Nanobody mutations at the surface of BolA-like protein 3

The target is BolA-like protein 3 from Sauria, possibly just one domain of it.

Target sequence: GPGRDPEAAAGLVLRCGPWRSFTSRTDGEARVTRVLREKFPRASAIRVVDISGGCGAMYEVHVESEEFREKRMVQQHQMVNQALREEIKNMHGLRIFTSTPKP

The binding site combines a helical face, an exposed strand and nearby loops. The binder is a 124-residue nanobody that reaches it with two loops, CDR2 and CDR3.

Starting binder sequence: QVQLQESGGGLVQPGSSLRLSCAASGFTFSNYNMHWVRQAPGKGPEWVSSIYLEDGEINYATSVKGRFSISRDNPSKTLYLQMNSLRPEDSAVYYCAAVPSGVYVVGPHGYDYRGQGTQVTVSS

Backbone model:
């Protein structure tokens, strides 16, 4: 209704329909994961989710790495953004989360 | 309920200044990173500027850097965009947008909340 505006993400996801690969992860999710694994070989966790219903338009990525420990959060996010700079050209949006492994 | 209400738009001549405001309610404003996004008729939305709680980071699109200034006032729950040296290509509906702290958004989509927008028209 009026006054609510999740339009940017939710509307795009709803338009893409339910086509998904027979695997538990889309080809796009796999491709973005591979790039992140190459750029962050010491990452303890990488998770990539297509939040556009499988169309590859919008992704949410989580990267956990020791490499982030001494860095400010914006720097951590910028490292992931830079790592995906070529992949971002084919996306409408990207949400980035970063964390450091627990001691 | 969450509301973001933009104001301060209008019709101005090239070279003029405008200050946009975005009044927020219905969420804890001081826990959200705030952004400006604009959309010209017949075009897709374009990210303009962001102000992050993390480290006080401020970023601008190349097309507005040096001319626009983003700021926020947490006590009044208000986001601002000071727009100087306006050009006809800055004409658009300007939206404020919000995403929780800890979330970094790349591009003009992916925000949790967006307002209804305020029209800025720069024309002779």
């Amino acid at each position: 209704g009026p006054g609510r505006d999740p339009e940017a993400a939710a509307g795009l996801v709803l338009r893409c329909g339910p086509w998904r690969s027979f695997t538990s992860r889309t080809d796009g999710e796999a491709r973005v994961t591979r790039v992140l694994r190459e750029k962050f070989p010491r990452a303890s966790a990488i998770r990539v989710v297509d939040i556009s219903g499988g169309c590859g338009a919008m992704y949410e990525v989580h990267v956990e790495s020791e490499e982030f420990r001494e860095k400010r959060m914006v720097q951590q996010h910028q490292m992931v953004n830079q790592a995906l700079r070529e992949e971002i050209k084919n996306m409408h949006g990207l949400r980035i989360f970063t964390s450091t492994p627990k001691p | 309920q969450v509301q973001l209400q933009e104001s301060g738009g209008g019709l101005v001549q090239p070279g003029s200044s405008l200050r946009l405001s975005c009044a927020a309610s219905g969420f804890t404003f001081s826990n959200y990173n705030m952004h400006w996004v604009r959309q010209a008729p017949g075009k897709g939305p374009e990210w303009v500027s962001s102000i992050y709680l993390e480290d006080g980071e401020i970023n601008y699109a190349t097309s507005v850097k040096g001319r626009f200034s983003i700021s926020r006032d947490n006590p009044s729950k208000t986001l601002y965009l000071q727009m100087n040296s306006l050009r006809p290509e800055d004409s658009a509906v300007y939206y404020c947008a919000a995403v929780p702290s800890g979330v970094y958004v790349v591009g003009p989509h992916g925000y949790d909340y967006r307002g209804q927008g305020t029209q800025v028209t720069v024309s002779s």

Numbering runs sequentially along each chain, not by an antibody scheme. Initially, CDR2 rests against target Arg72, Met73 and Val74 at the start of a helix, while CDR3 follows the target strand from Gly93 to Phe97.

All structures and binding effects here are computed, with no experimental measurement behind them. Each trial mutates the baseline, meaning the best binder so far, and is compared with it. Mutations carry forward only where stated.

1. In CDR3, Val106 contacts target Ile88 and Leu94, and the Gly110 backbone hydrogen-bonds to target Arg95. True or false: p.Val106Leu/p.Gly110Lys strengthens binding? Prediction: False; binding gets much weaker. The variant cannot be placed reliably on the target. Lysine may crowd the space glycine leaves and repel Arg95, but the two mutations are not separated.

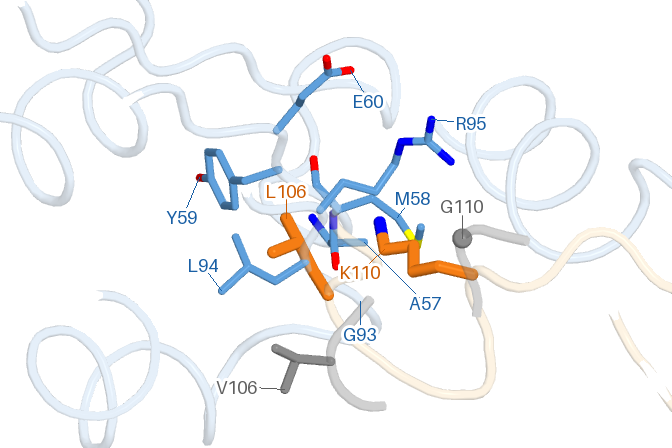
Mutations p.Val106Leu/p.Gly110Lys overlaid on the baseline pose near target Met58, Leu94 and Arg95, with old side chains gray, new ones orange and target residues blue. Here and below, any dashes link polar atoms that lie close in one sampled model; the text counts only contacts that most of the models share.

2. Glu57 in CDR2 lies against target Val74. Is p.Glu57Tyr a better binder, a worse binder, or equivalent? Prediction: A much better binder, and the new baseline. Tyr57 keeps the Val74 contact and adds a hydrogen bond to target Gln78. Tyrosine probably suits this helix because its ring can cover a nonpolar side chain while its hydroxyl reaches a polar one.

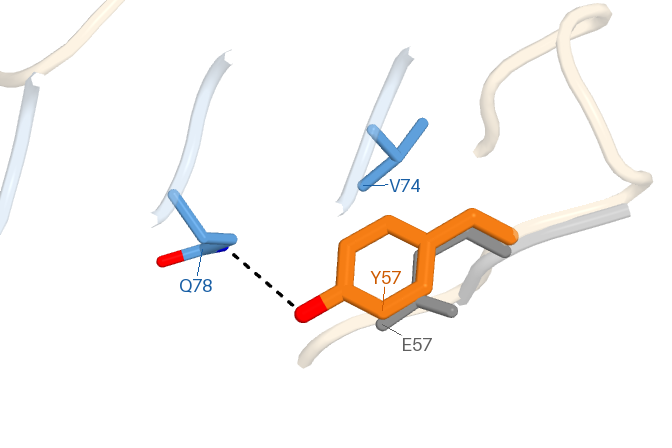
Mutation p.Glu57Tyr with target Val74 and Gln78.

3. In CDR3, His109 touches target His92, and Asp112 forms a salt bridge with target Arg95. Should p.His109Ala/p.Asp112Pro be considered a gain-of-binding variant? Prediction: No, it loses binding heavily. No dependable bound arrangement emerges. Proline cannot supply the salt bridge and restricts the backbone, a plausible cause, although trimming His109 may contribute.

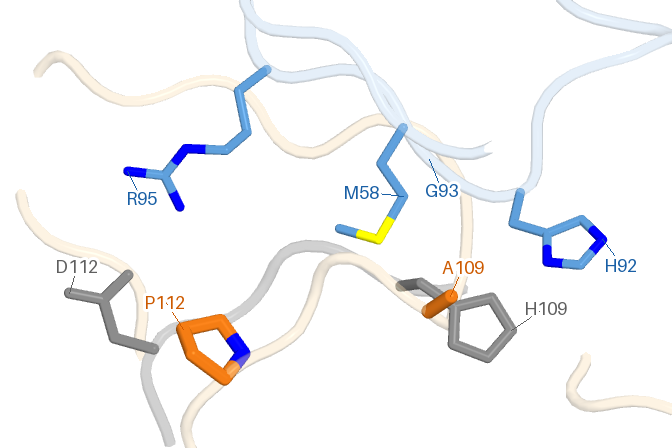
Mutations p.His109Ala/p.Asp112Pro overlaid on the baseline pose near target His92 and Arg95.

4. Binder Tyr104 contacts target His77, Gln78 and Ile96, and hydrogen-bonds to Ile96 backbone to backbone. Its CDR3 neighbor Val105 grazes target Leu94 and Arg95. What happens to binding with p.Tyr104Trp/p.Val105Pro? Prediction: It gets much weaker. The new contacts are uncertain. Proline may distort the segment that pairs with the target strand, or tryptophan may be too bulky beside the helix.

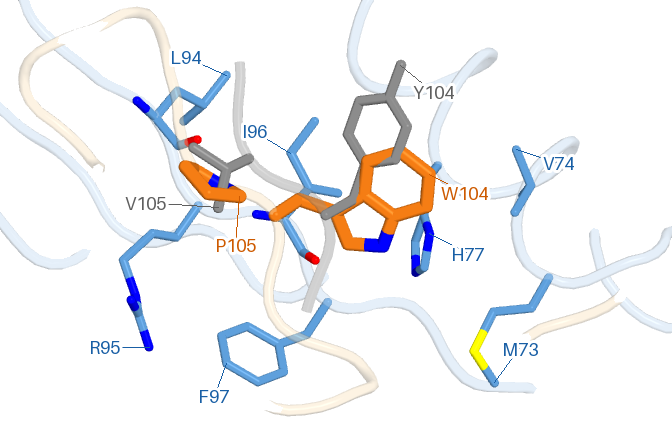
Mutations p.Tyr104Trp/p.Val105Pro overlaid on the baseline pose near target His77, Arg95 and Ile96.

5. Binder Asp112 pairs its negative charge with target Arg95. Would p.Asp112Tyr bind less well than the baseline? Prediction: Yes, far less well. This single mutation leaves no convincing model of the complex. The likely reason is the loss of the salt bridge, which a large, neutral ring cannot replace.

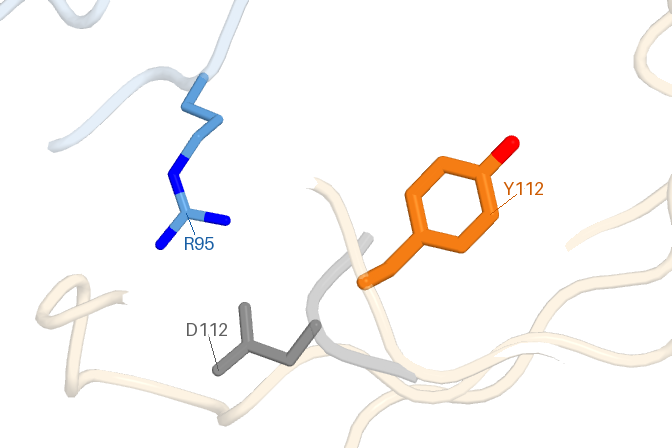
Mutation p.Asp112Tyr overlaid on the baseline pose beside target Arg95.

6. Binder Tyr104 sits among target His77, Gln78 and Ile96, while binder Asp112 engages target Arg95. True or false: p.Tyr104Leu/p.Asp112Lys strengthens binding? Prediction: False; binding weakens sharply. The binder's placement is unreliable. Putting a positive charge near Arg95 is probably unfavorable, and removing the aromatic ring may add to the cost.

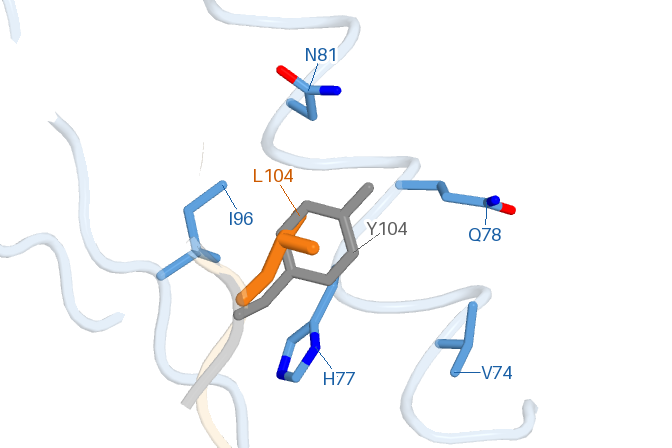
Mutation p.Tyr104Leu with target His77, Gln78 and Ile96.

7. In CDR3, Val99 only brushes target Arg95, whereas Val106 rests against target Ile88 and Leu94. Is p.Val99Trp/p.Val106Ile better, worse, or equivalent? Prediction: A much worse binder. There is no trustworthy pose from which to read contacts. Both side chains grow, so crowding could displace CDR3, but neither mutation can be singled out.

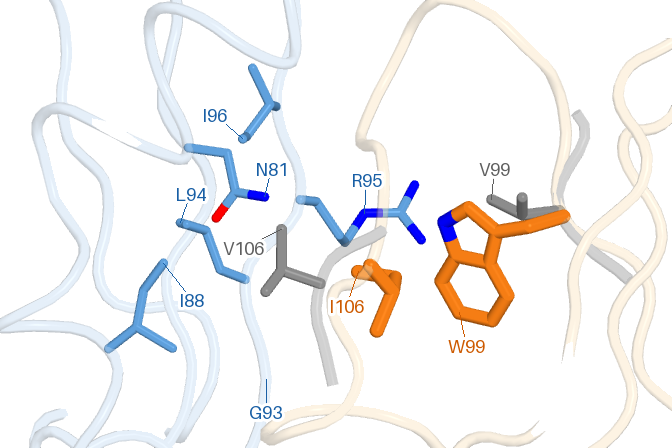
Mutations p.Val99Trp/p.Val106Ile overlaid on the baseline pose near target Ile88, Leu94 and Arg95.

8. Binder Tyr104 spans the target's helix, at His77 and Gln78, and its strand, at Ile96. Is p.Tyr104Asn a gain-of-binding variant? Prediction: No, it suffers a large loss. Asn104 keeps the His77 contact and the backbone bond to Ile96, but no longer packs against Gln78 or Ile96. Elsewhere, binder Tyr52 meets target Val74, and the binder's Gly102 backbone hydrogen-bonds to His77. These additions apparently cannot replace the broad surface of the ring.

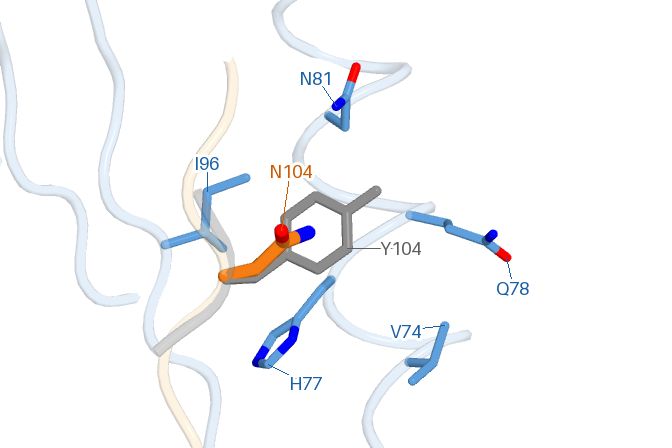
Mutation p.Tyr104Asn with target His77, Gln78 and Ile96.

9. Glu54 in CDR2 touches target Met73, and His109 in CDR3 touches target His92. What happens if we go with p.Glu54Trp/p.His109Ser? Prediction: Binding gets much weaker. The binder shifts, with Trp54 against target Val74 and Ser109 lacking a stable partner. The bulky tryptophan may force a poorer fit, though the serine could share responsibility.

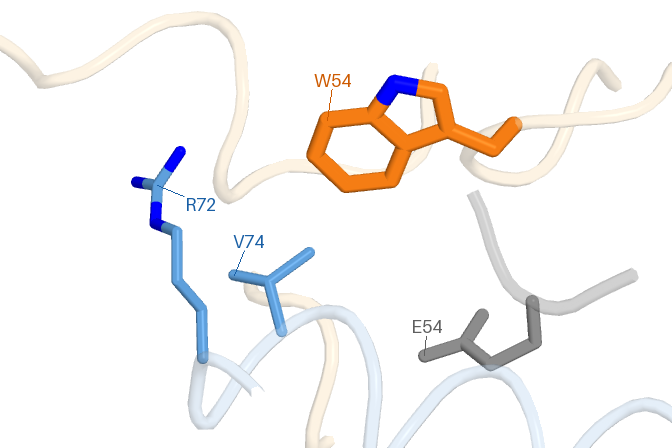
Mutation p.Glu54Trp near target Arg72 and Val74, with the old binder overlaid on the new pose.

10. Binder Tyr57 engages target Val74 and Gln78, and binder Val106 meets target Ile88 and Leu94. Would p.Tyr57Leu/p.Val106Ile bind less well than the baseline? Prediction: Yes, much less well. Leu57 still covers Val74, which binder Asp55 now touches too, but the Gln78 hydrogen bond disappears. Ile106 additionally reaches target Asn81 and Ile96. Losing tyrosine may outweigh this extra packing, or the extra packing may itself be crowding.

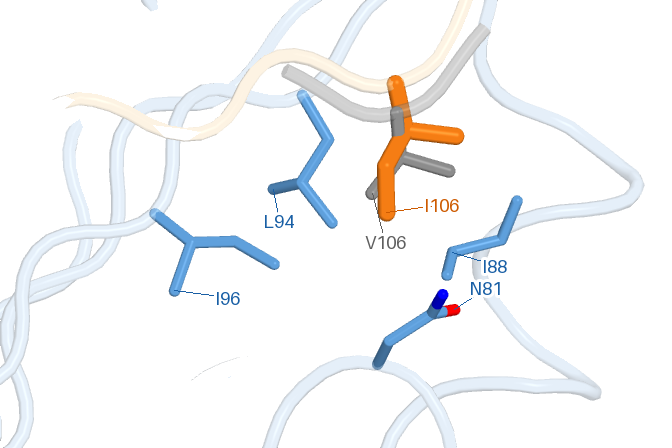
Mutation p.Val106Ile with target Asn81, Ile88, Leu94 and Ile96.

11. Tyr52 in CDR2 has no consistent target contact. True or false: p.Tyr52Leu strengthens binding? Prediction: False; binding is essentially unchanged. Leu52 just grazes target Val74, and binder Val106 picks up target Ile96. Position 52 seems peripheral enough to do without its ring.

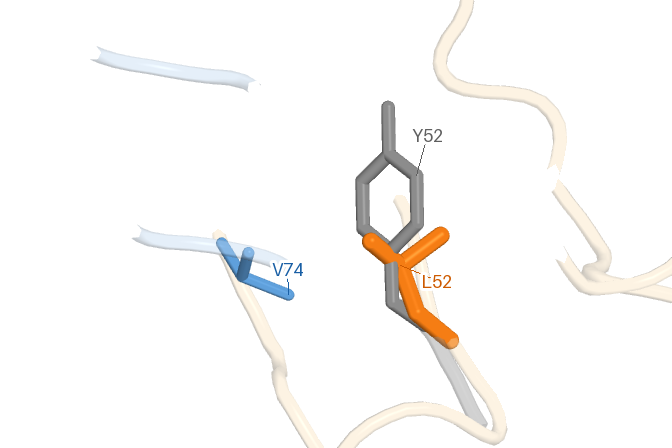
Mutation p.Tyr52Leu beside target Val74.

12. In CDR3, Gly107 lightly touches target His92, and the Gly110 backbone bonds to target Arg95. Is p.Gly107Asp/p.Gly110Ile better, worse, or equivalent? Prediction: A far worse binder. Its position on the target is unresolved. Glycine permits tight turns and close approaches, so one or both positions may have little room for a side chain.

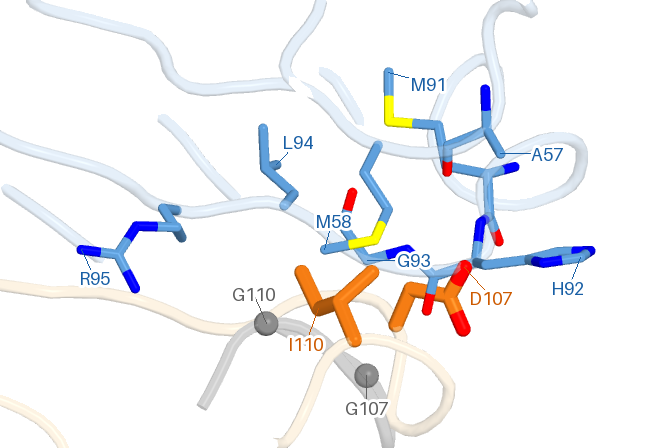
Mutations p.Gly107Asp/p.Gly110Ile overlaid on the baseline pose near target Met58, His92 and Arg95.

13. Gly56 in CDR2 has no stable target partner, while Gly102 in CDR3 skims target Met73, His77, Ile96 and Phe97. Should p.Gly56Asp/p.Gly102Asn be considered a gain-of-binding variant? Prediction: Yes, it gains binding, and both mutations enter the baseline. Their own contacts hardly change, but binder Glu54 now touches target Arg72 and hydrogen-bonds to the backbones of target Met73 and Val74. The benefit may be indirect, perhaps through steadier loops, and cannot be assigned to either mutation.

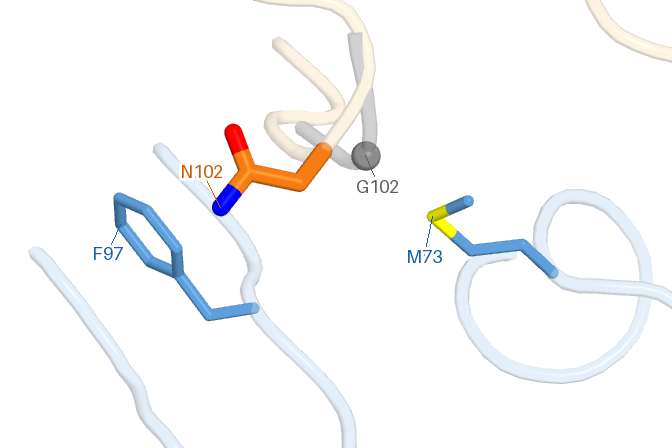
Mutation p.Gly102Asn near target Met73 and Phe97, with the old binder overlaid on the new pose.

14. Binder Val99 scarcely reaches target Arg95, and binder His109 lies against target Met58 and His92. What happens to binding with p.Val99Thr/p.His109Asp? Prediction: Very little; it is roughly unchanged. Thr99 makes no lasting contact, and Asp109 keeps only Met58. Binder Asn102 gains packing against target Phe97, while binder Tyr104 loses a contact with target Asn81. These small exchanges may cancel out.

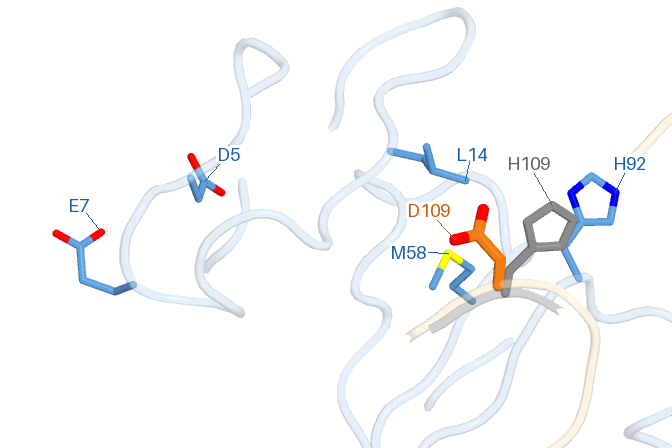
Mutation p.His109Asp with target Asp5, Glu7, Met58 and His92.

15. Asp55 in CDR2 forms a salt bridge with target Arg72, and binder His109 contacts target Met58 and His92. Would p.Asp55Gly/p.His109Leu bind less well than the baseline? Prediction: No, about as well. Gly55 lets go of Arg72, but binder Asp56 takes over the salt bridge. Leu109 keeps both neighbors and adds a backbone bond to His92, and binder Tyr104 hydrogen-bonds to target Asn81. Binder Glu54 loses its hold on target Met73 and Val74, so gains and losses plausibly balance.

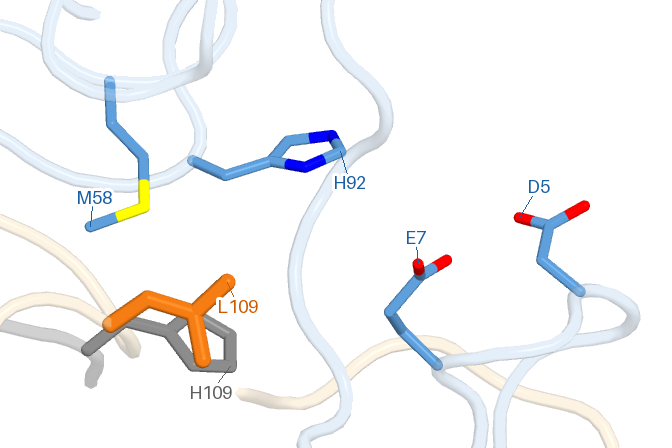
Mutation p.His109Leu with target Asp5, Glu7, Met58 and His92.

16. In the current baseline, binder Tyr52 touches target Val74, and binder Asp55 pairs with target Arg72. True or false: p.Tyr52Val/p.Asp55Gly strengthens binding? Prediction: True, binding improves, and both mutations carry forward. Val52 keeps the Val74 contact, while Gly55 has no regular partner. Binder Asn102 and His109 gain backbone hydrogen bonds to target His77 and His92, respectively, although binder Glu54 loses contact with target Arg72 and Met73. A less bulky CDR2 may let CDR3 settle better, but the credit belongs to the pair.

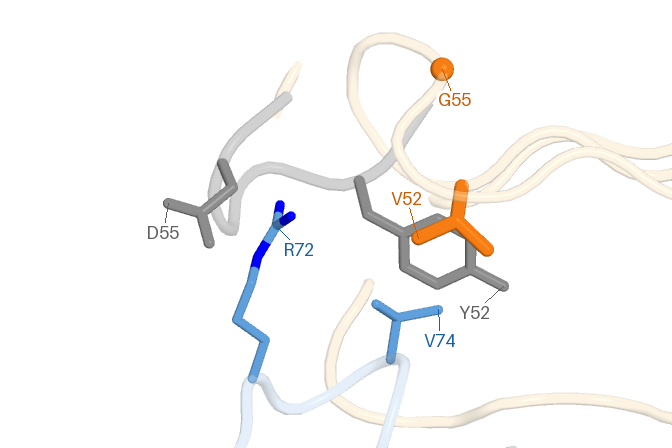
Mutations p.Tyr52Val/p.Asp55Gly with target Arg72 and Val74.

17. In CDR3, Tyr111 makes glancing contact with target Ala8, and Asp112 holds the salt bridge to target Arg95. Is p.Tyr111Arg/p.Asp112Phe better, worse, or equivalent? Prediction: A much worse binder. The model gives no reliable complex. Removing the acid is again a likely cause, and the added positive charge may compound it.

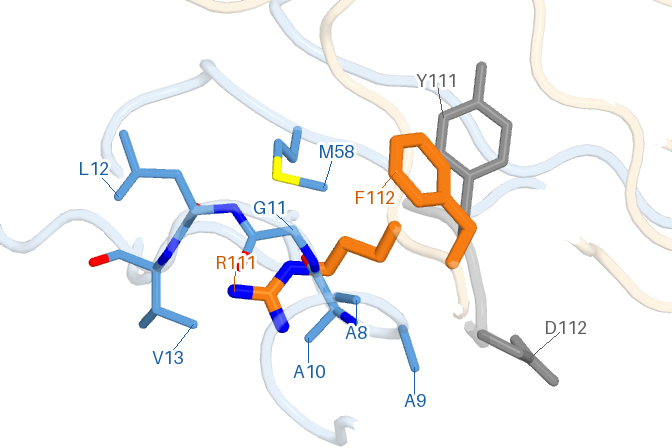
Mutations p.Tyr111Arg/p.Asp112Phe overlaid on the baseline pose near target Ala8, Leu12 and Met58.

18. Binder His109 rests on target Met58 and His92, sharing a backbone hydrogen bond with the latter. Is p.His109Leu a gain-of-binding variant? Prediction: No, the effect is neutral. Leu109 preserves these contacts, while binder Val106 and Pro108 pick up target Asn81 and His92, respectively. The swap is probably tolerated because neither the packing nor the backbone bond requires histidine.

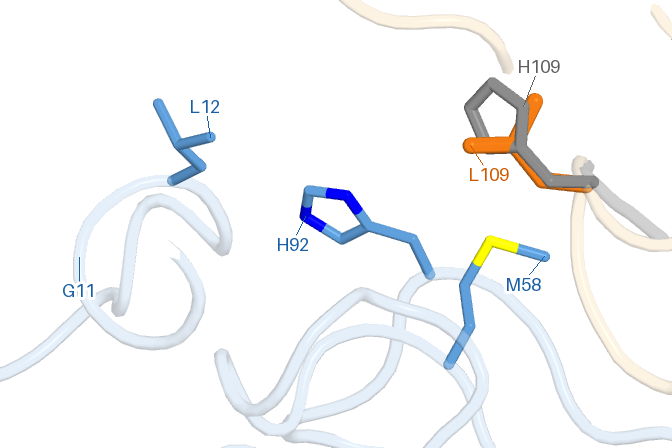
Mutation p.His109Leu with target Leu12, Met58 and His92.

The best design overall comes from trial 16 and carries p.Tyr52Val/p.Asp55Gly/p.Gly56Asp/p.Glu57Tyr/p.Gly102Asn. It is predicted to be a far better binder than the start, with a confidently modelled interface.

Final binder sequence: QVQLQESGGGLVQPGSSLRLSCAASGFTFSNYNMHWVRQAPGKGPEWVSSIVLEGDYINYATSVKGRFSISRDNPSKTLYLQMNSLRPEDSAVYYCAAVPSNVYVVGPHGYDYRGQGTQVTVSS

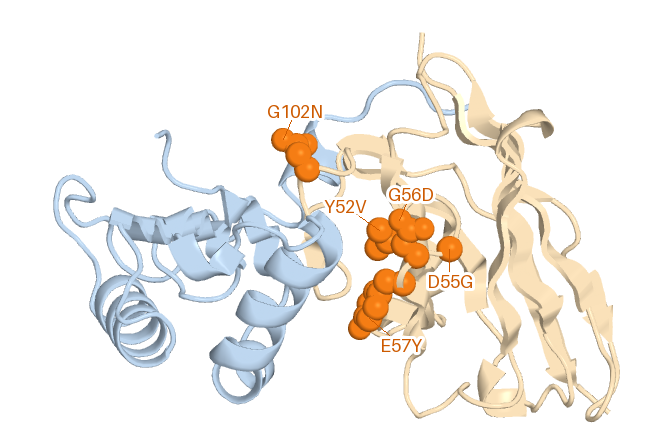
The final complex, with the target pale blue, the binder pale orange and side chains that differ from the start as orange spheres.

Against this target, the predictions favor a CDR3 that pairs with the exposed strand, through backbone bonds from binder Tyr104 and Val106 to target Ile96 and Leu94. Position 104 does best with tyrosine, which spans helix and strand, and position 112 with aspartate, which balances target Arg95. Compact nonpolar side chains complete the fit: binder Val103 against target Arg95 and Phe97, and binder Val106 against target Ile88 and Leu94. The evidence for these valines is thinner, since Val103 is never varied and Val106 never alone.

In CDR2, the predictions most clearly favor Tyr57, which serves both target Val74 and Gln78. The best design also sets binder Val52 against Val74 and, next to a glycine at 55, offers Asp56 to target Arg72. These residues, like binder Asn102, arrive in paired mutations, so their individual value is uncertain. Binder position 109 is more permissive, accepting leucine without predicted gain or loss.

The predictions argue against removing the binder's acid at 112 or replacing its ring at 104 with a small polar group. More tentatively, because the evidence comes from pairs, they disfavor proline at 105, side chains on Gly107 and Gly110, and added bulk at 54, 99 or 106. Extra contacts elsewhere do not appear to make up for losing either anchoring tyrosine.